# Designing a nanobody against an Amycolatopsis YbaB/EbfC protein

The target is a YbaB/EbfC family nucleoid-associated protein from Amycolatopsis.

Target sequence: MNYQDELYHLAREIDAAATAVAQTAQQIEHQPLQVPLPGDLGSITVSGAGELTAVTLDGTVLHQYSADALSRTLLRAIQDAETQAERRRVDTIAAAVTETGLA

Starting nanobody, numbered sequentially: QVQLVESGGGLVQAGDSLRLSCAASGLPSNYFSMGWFRQAPGREREFVASIVRVNGSTYGTDSVKGRFAISRDNAKNTMYLQMNSLKPEDTAVYYCAARQRTSSGELETYWGQGTQVTVSS

Predicted structure:
Amino acid sequence: MNYQDELYHLAREIDAAATAVAQTAQQIEHQPLQVPLPGDLGSITVSGAGELTAVTLDGTVLHQYSADALSRTLLRAIQDAETQAERRRVDTIAAAVTETGLA
Amino acid sequence: QVQLVESGGGLVQAGDSLRLSCAASGLPSNYFSMGWFRQAPGREREFVASIVRVNGSTYGTDSVKGRFAISRDNAKNTMYLQMNSLKPEDTAVYYCAARQRTSSGELETYWGQGTQVTVSS
Repeated sequence: MNYQDELYHLAREIDAAATAVAQTAQQIEHQPLQVPLPGDLGSITVSGAGELTAVTLDGTVLHQYSADALSRTLLRAIQDAETQAERRRVDTIAAAVTETGLA
Repeated sequence: QVQLVESGGGLVQAGDSLRLSCAASGLPSNYFSMGWFRQAPGREREFVASIVRVNGSTYGTDSVKGRFAISRDNAKNTMYLQMNSLKPEDTAVYYCAARQRTSSGELETYWGQGTQVTVSS
């Protein structure tokens, strides 16, 4: 068996597996994450990368919040959504690597 | 224990087709790849074709491109090699191979016992 030929075809197979992981990573970054706000206040939406893309507020309950309370609530929810997106990304990539049979 | 069993070999004439099968048992569901190698008398074993499990990518050596096609049926845990337009130069023992990561982290290759393909002119 030609050692260089063996290394060549193995390297192509490994590259295919790495491409599959990269595709999974790209897909999860484009999958939005919607996080509900407390008190039926509404929701926030972040991209799979954790970028804020939407804030939806229910005007019928909004009067129950002072400006300071609303601000603190939103900030906390945005930080939580960013953390959730990062955890989902990390876990998804780790599972994809395991699925290749290389790790 | 991993077992790979080839079938479908035989004696055919140039221009004929054959389909080889490789039935796998004991192979973990997360194996890396499967493939075919061949060895003609007096020659070194050479790569023929392979398929990567996770995304189905296939590879084949230049001398068989356009004539041989590798495929996999995951439900049957079976790999196939469709060999068309056979030539006397394709005469060899064909071996099924599977590659998986061991507990020590190295990729290990498992081999079948081979099936004879003979192509007469």

All structures here are computer models, and the binding effects are predicted from them rather than measured.

## Round 1: p.Phe32Leu + p.Val52Ile + p.Val54Ile + p.Ser57Glu

My read on these four changes is a predicted gain in affinity over the starting design, so they carry forward. In CDR1, Leu32 keeps phenylalanine's contacts with target Glu13 and Leu102, trading Ile14 for Gly101. In CDR2, Ile54 keeps target Thr100 and trades Glu99 for Ala16 and Ala20, small side chains that plausibly suit a larger hydrophobic partner. Binder Ile52 and Glu57 only graze the target.

Binder Asn30 gains a hydrogen bond to the target's Thr98 backbone, while binder Ser50, Asn55 and Tyr59 lose theirs. No single change can take the credit.

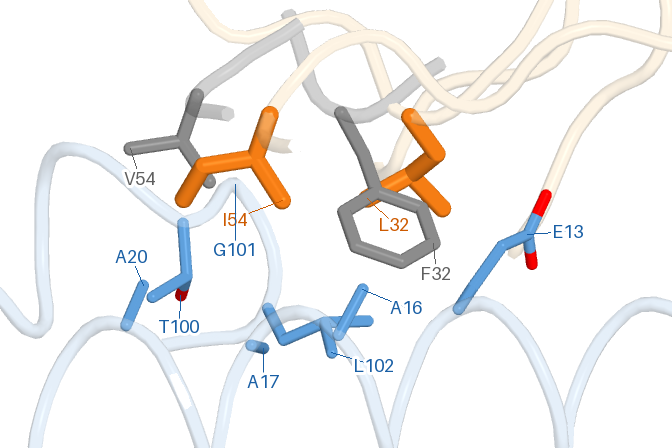
p.Phe32Leu and p.Val54Ile with target Glu13, Ala16, Ala20, Thr100 and Leu102, showing old side chains in gray, new ones in orange and target residues in blue. Each close-up shows one of several predicted models, with close polar atoms joined by dashes; only those that persist from model to model count as bonds in the text.

## Round 2: p.Ser29Val + p.Ile54Leu + p.Tyr59Phe + p.Leu107Ile

With this variant, predicted affinity falls far below the best design so far, and no reliable pose emerges. The changes look conservative, but they reshape binder residues resting on target Ala16, Ala20 and Thr100 (Ile54), Tyr8 and Arg12 (Tyr59), and Leu10 (Leu107). Binder Ser29 only brushes the target. The culprit is unclear, and all four changes are dropped.

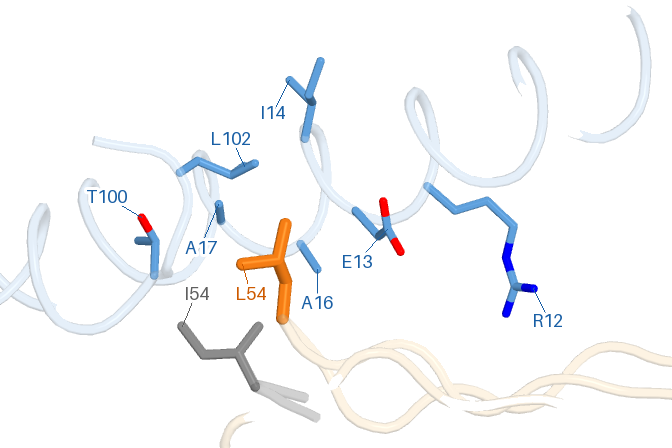
p.Ile54Leu laid onto the earlier pose, with target Ala16, Ala17 and Thr100.

## Round 3: p.Ser50Thr + p.Leu107Phe + p.Thr109Tyr

This trio versus the best design so far: predicted stronger, and all three stay. In CDR3, Leu107 contacts target Leu10, whereas the larger phenylalanine also reaches Leu102. Binder Thr109 has no steady partner, but tyrosine lies against target Glu6 and hydrogen-bonds to Glu6 and His9. Binder position 50 skims target His9 either way. The longer reach of the aromatics may explain the gain, though neither is tested alone here.

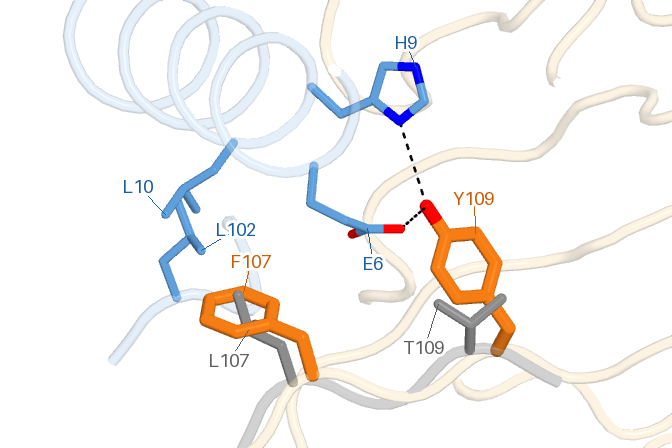
p.Leu107Phe and p.Thr109Tyr with target Glu6, His9, Leu10 and Leu102.

## Round 4: p.Asn30Arg + p.Arg53Ser + p.Tyr59Val + p.Tyr109Asn

The predicted call on this set is sharply reduced binding, with no credible pose, so it is discarded. In CDR2, serine cannot reproduce Arg53's salt bridge to target Glu99. The binder also gives up the tyrosine rings that meet target Glu6, Tyr8 and His9, and replaces Asn30, which bonds to the target's Thr98 backbone. Any of these could matter.

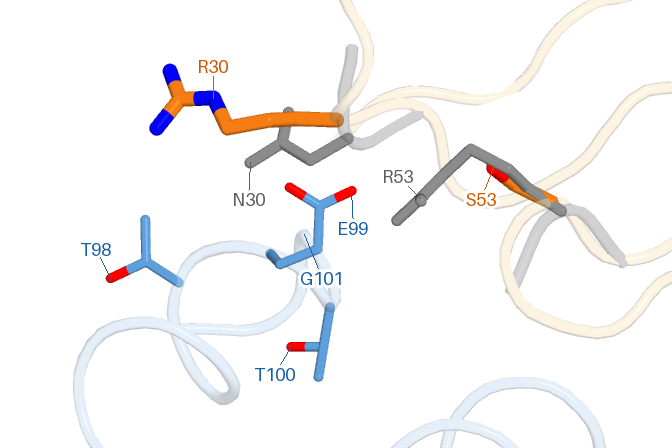
p.Asn30Arg and p.Arg53Ser laid onto the earlier pose, with target Thr98 through Gly101.

## Round 5: p.Asn30Ala + p.Leu32Ser + p.Glu57Gln + p.Tyr59Trp

If these changes go in, the predicted verdict is severe impairment, so they stay out. The model finds no convincing placement. Binder Ala30 cannot form a side-chain hydrogen bond, and Ser32 offers little surface to target Leu102. Binder Glu57 by now forms a salt bridge with target Arg12, which neutral glutamine cannot do. Binder Trp59 also puts more bulk beside target Tyr8 and His9.

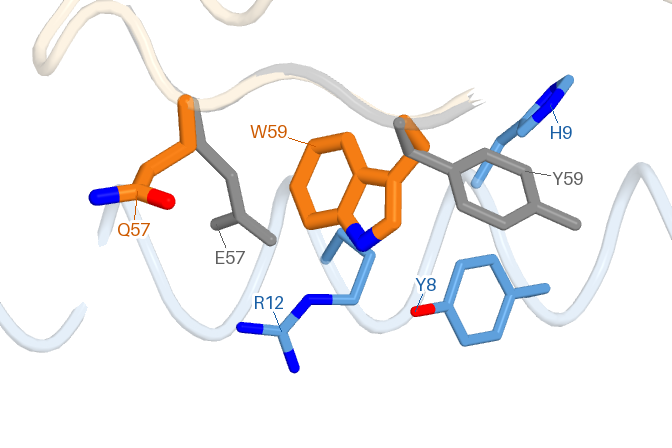
p.Tyr59Trp and p.Glu57Gln laid onto the earlier pose, with target Tyr8, His9 and Arg12.

## Round 6: p.Phe107Leu

Against the target, this reversion makes for an essentially unchanged binder in the prediction, and Phe107 stays. Leucine loses target Leu102 and only brushes Leu10, while binder Ile54 shifts from target Ala20 to Ala17. The ring's extra packing seems dispensable, which suggests that the round 3 gain owes more to the changes at binder positions 50 or 109.

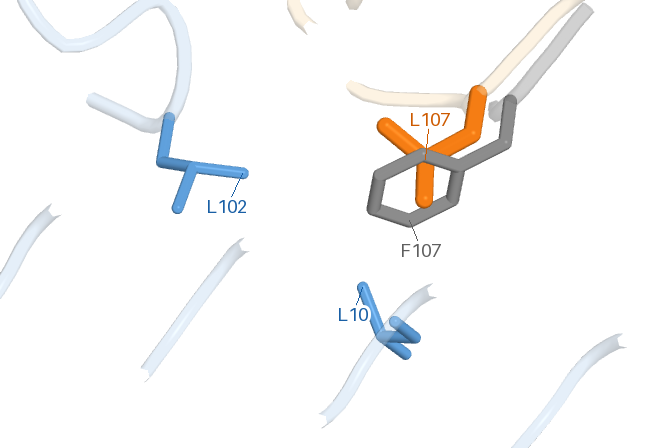
p.Phe107Leu with target Leu10 and Leu102.

## Round 7: p.Ile52Leu + p.Glu57Pro + p.Tyr59Lys + p.Phe107Leu

My read on this combination is a large predicted loss in affinity, with no dependable pose, and it is set aside. Leu107 is tolerated alone, so suspicion falls on CDR2. Leu52 alters the shape lying against target Arg12 and Glu13. Pro57 removes the salt bridge to target Arg12 and constrains the binder's backbone, while Lys59 puts a positive charge near that same arginine.

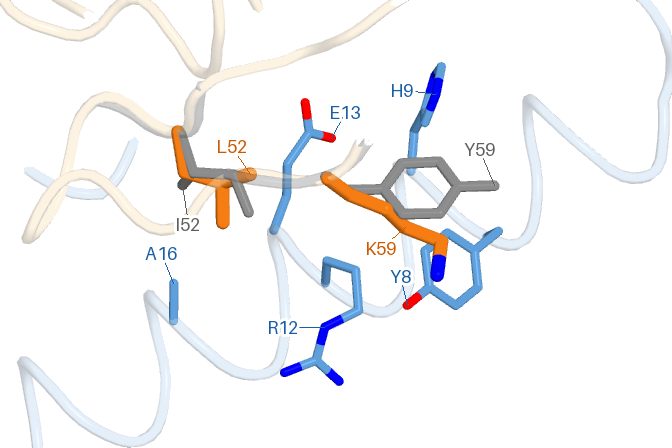
p.Ile52Leu and p.Tyr59Lys laid onto the earlier pose, with target Tyr8, His9, Arg12 and Glu13.

## Round 8: p.Pro28Ser

With this variant, predicted affinity rises above the best design so far, and Ser28 carries forward. Neither proline nor serine at this CDR1 position contacts the target steadily, so the effect is presumably indirect, perhaps through a more flexible loop.

Elsewhere, binder Ser33 regains packing against target Glu13, and binder Tyr59 hydrogen-bonds to target His9. Binder Arg99 exchanges its salt bridge with target Glu6 for a hydrogen bond to that residue's backbone.

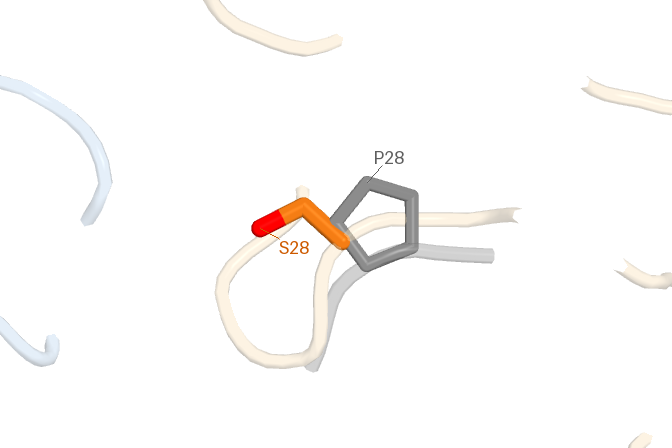
p.Pro28Ser, with no target residue close enough to be drawn.

## Round 9: p.Ile54Ala

Alanine versus the best design so far: predicted much weaker, so Ile54 stays. Isoleucine spans target Ala16, Ala20 and Thr100, while alanine reaches only Ala16. Binder Arg99 also loses its hydrogen bond to target Glu6 and its packing on Leu10 and Glu13. I infer that bulk at position 54 helps seat the whole nanobody.

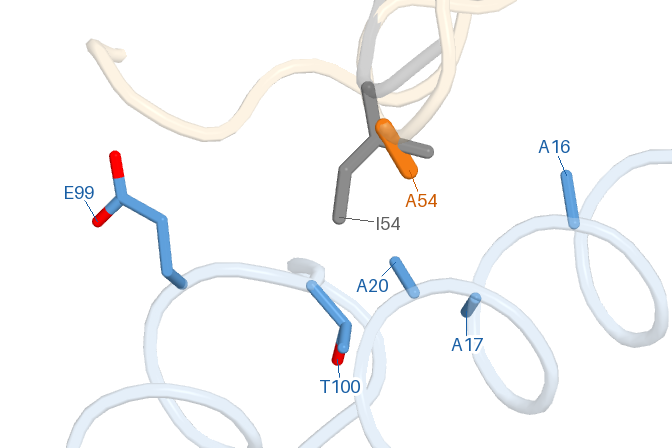
p.Ile54Ala with target Ala16, Ala20 and Thr100.

## Round 10: p.Arg53Tyr + p.Tyr59Thr + p.Arg99Ile + p.Phe107Tyr

Here the predicted call is greatly reduced binding, without a trustworthy pose, and nothing is kept. The binder loses the salt bridges from Arg53 to target Glu99 and from Arg99, in CDR3, to target Glu13. Binder Thr59 is probably too short to match tyrosine's hold on target His9, and Tyr107 adds a hydroxyl near the target's leucines. The lost charges are plausible causes, but are not isolated.

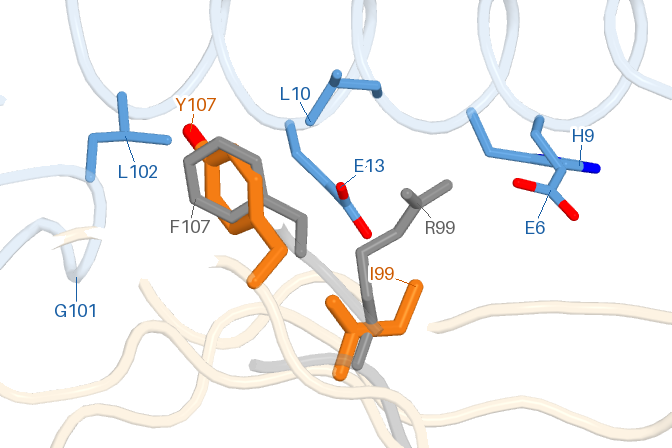
p.Arg99Ile and p.Phe107Tyr laid onto the earlier pose, with target Glu6, Leu10, Glu13 and Leu102.

## Round 11: p.Ser33Leu + p.Tyr59Asp + p.Arg99Thr

Introduce these three and the predicted verdict is impairment, so they are left out. The nanobody adopts a different pose. Binder Ser33 and Arg99 originally make polar contacts with target Glu13. Now Leu33 sits against target Leu7, Leu10, Ala11 and Ile14, Thr99 only skims Leu7 and Ala11, and Asp59 has no steady partner. The new hydrophobic contacts apparently do not repay the lost polar ones.

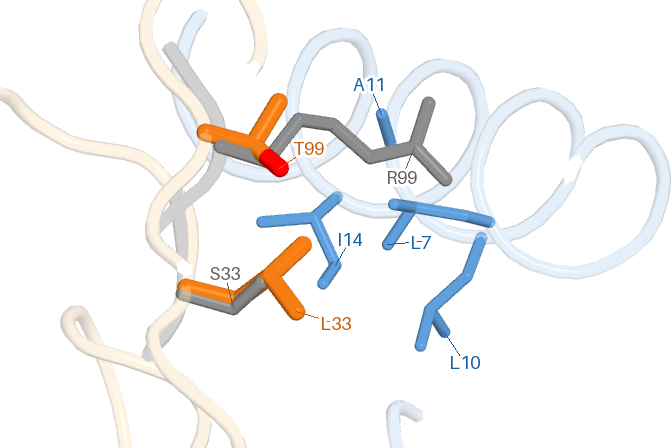
p.Ser33Leu and p.Arg99Thr, with the old binder laid onto the new pose beside target Leu7, Leu10, Ala11 and Ile14.

## Round 12: p.Arg53Glu

This charge reversal makes for a far worse binder in the prediction, with no reliable pose, and Arg53 stays. Arginine engages both the side chain and the backbone of target Glu99. Glutamate would put like charges together and cannot donate that hydrogen bond. This fits the poor predictions for the sets containing serine or tyrosine here, which also lack the positive charge.

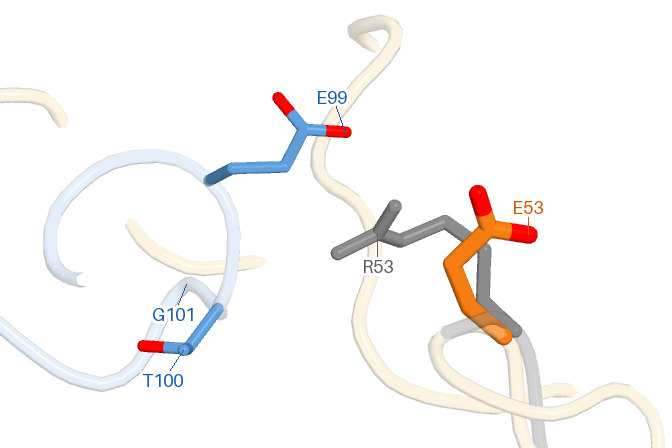
p.Arg53Glu laid onto the earlier pose, with target Glu99, Thr100 and Gly101.

## Round 13: p.Glu57Tyr

My read on this change is a steep predicted drop in affinity, with no convincing pose, so Glu57 stays. Tyrosine forfeits the salt bridge to target Arg12. The starting design finds a pose with serine here, though, so the ring's bulk may matter as well as the missing charge.

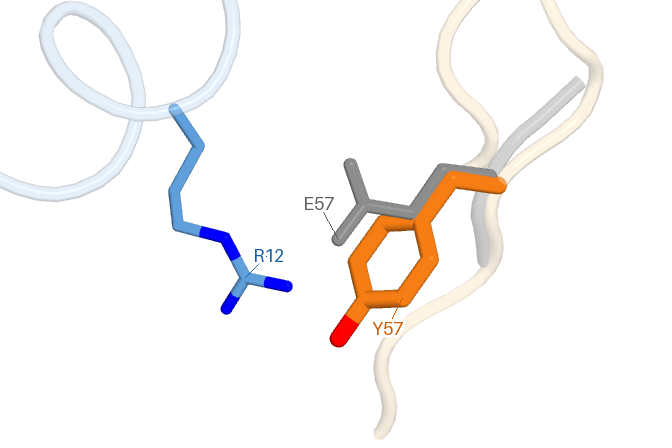
p.Glu57Tyr laid onto the earlier pose, with target Arg12.

## Round 14: p.Asn30Arg

With this variant, predicted affinity roughly matches the best design so far, and Asn30 is retained. Arginine keeps the hydrogen bond to the target's Thr98 backbone and adds a salt bridge to Glu99, but loses Gly101. Binder Ile54 also slips off target Ala20 and Thr100, so gains and losses may cancel. This points to the other changes as likelier causes of the round 4 result.

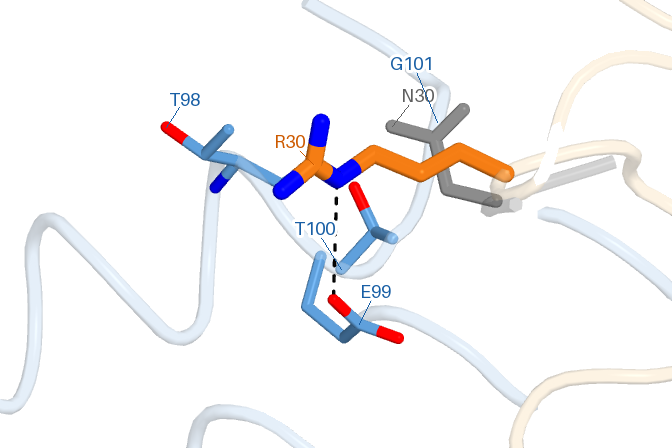
p.Asn30Arg with target Thr98 through Gly101.

## Round 15: p.Ser33Tyr + p.Arg53His + p.Asn55Ile

This set versus the best design so far: predicted far weaker, with no credible pose, and it is dropped. Binder Tyr33 puts a large ring where a small serine hydrogen-bonds to target Glu13. Binder His53, shorter than arginine and mostly neutral, is a poor substitute opposite target Glu99. Binder Asn55 only grazes target Ala16, so its contacts say little about the isoleucine.

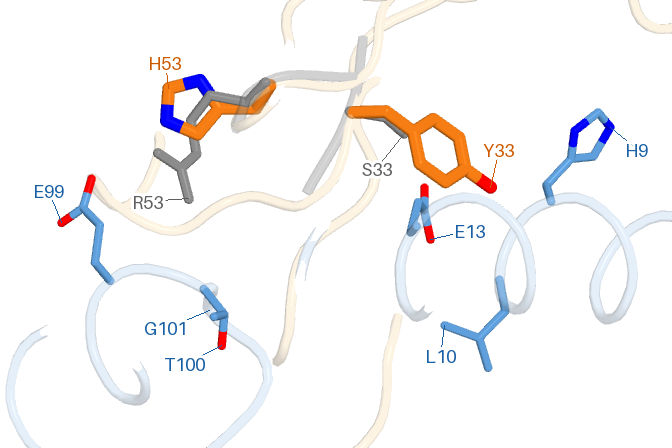
p.Ser33Tyr and p.Arg53His laid onto the earlier pose, with target Glu13 and Glu99.

## Round 16: p.Ser29Phe + p.Leu32Ile + p.Ile54Val + p.Glu57Ser

The predicted call on these four is heavily reduced binding, with no dependable pose, so none is kept. Val54 and Ser57 restore starting residues, trimming the side chain facing target Ala16 and Ala20 and removing the salt bridge to Arg12. Binder Ile32 moves a branch closer to the backbone beside target Gly101, and Phe29 adds bulk where serine has no steady contact. Their effects cannot be separated.

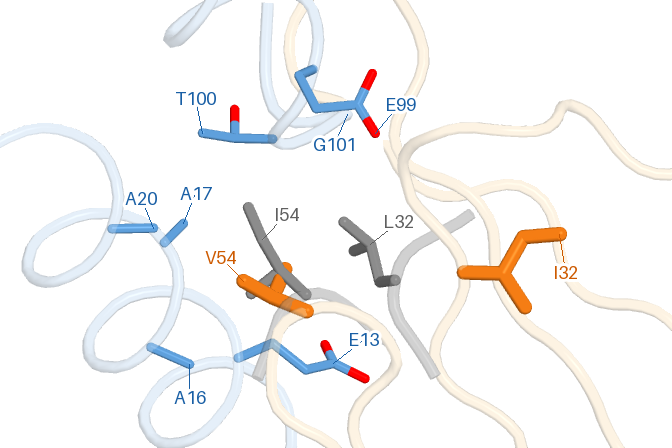
p.Ile54Val and p.Leu32Ile laid onto the earlier pose, with target Glu13, Ala16, Ala20 and Gly101.

## Round 17: p.Leu32Tyr

If tyrosine goes in, the predicted verdict is severe impairment, with no reliable pose, and Leu32 stays. Leucine nestles against target Glu13, Gly101 and Leu102. Phenylalanine fits here in the starting design, so a ring is not itself forbidden. The hydroxyl may be hard to bury, or the accumulated changes may leave less room.

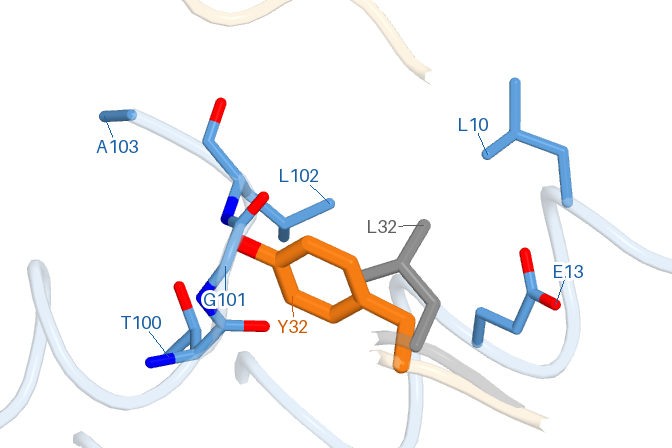
p.Leu32Tyr laid onto the earlier pose, with target Glu13, Gly101 and Leu102.

## Round 18: p.Phe107Asp

Against the target, aspartate makes for a worse binder in the prediction, and Phe107 stays. It loses target Leu102 and only brushes Leu10, while binder Arg99 loses its hydrogen bond to target Glu6 and its packing on Leu10. Leucine makes similarly sparse contacts here without a clear penalty, so the likelier problem is a charge beside a hydrophobic patch.

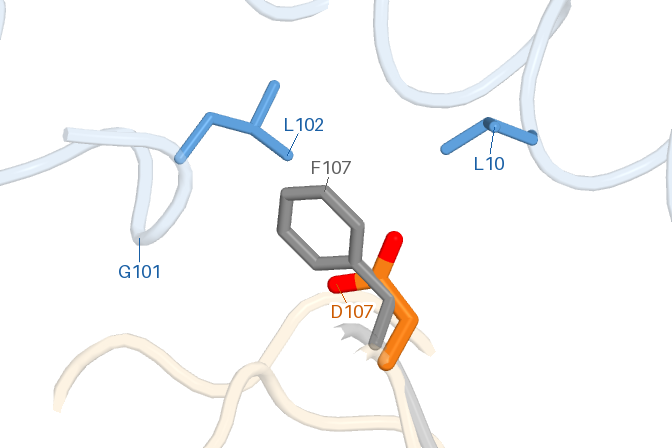
p.Phe107Asp with target Leu10, Gly101 and Leu102.

## The best design and what this target wants

The best design overall comes from round 8 and carries p.Pro28Ser + p.Phe32Leu + p.Ser50Thr + p.Val52Ile + p.Val54Ile + p.Ser57Glu + p.Leu107Phe + p.Thr109Tyr. It is predicted to bind far better than the starting nanobody, with moderate confidence in the modelled interface.

Final sequence: QVQLVESGGGLVQAGDSLRLSCAASGLSSNYLSMGWFRQAPGREREFVATIIRINGETYGTDSVKGRFAISRDNAKNTMYLQMNSLKPEDTAVYYCAARQRTSSGEFEYYWGQGTQVTVSS

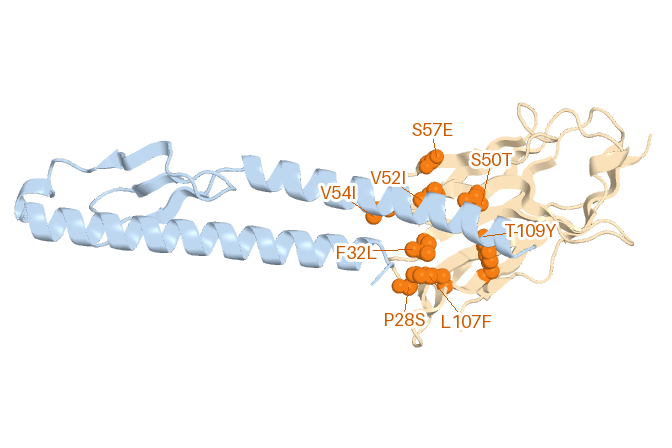
The final complex, with the target in pale blue, the binder in pale orange and side chains that differ from the start as orange spheres.

The predictions favor a binder that grips both the target's N-terminal helix and its C-terminal end, with charges matched. That means binder Arg53 opposite target Glu99 and binder Glu57 opposite target Arg12, both supported by single changes. Binder Ser33 and Arg99 at target Glu13, and binder Tyr59 at target His9, also look valuable, though they are only changed in groups.

Hydrophobic fit matters too. The predictions favor Ile54 against target Ala16, Ala20 and Thr100, Leu32 against Gly101 and Leu102, and phenylalanine or leucine at binder position 107 near Leu10. Position 30 accepts asparagine or arginine, each bonding to the target's Thr98 backbone, and serine is favored over proline at 28 despite having no steady contact.

On the binder, the predictions argue against a negative charge at 53 or 107, tyrosine at 32 or 57, and shrinking 54 to alanine.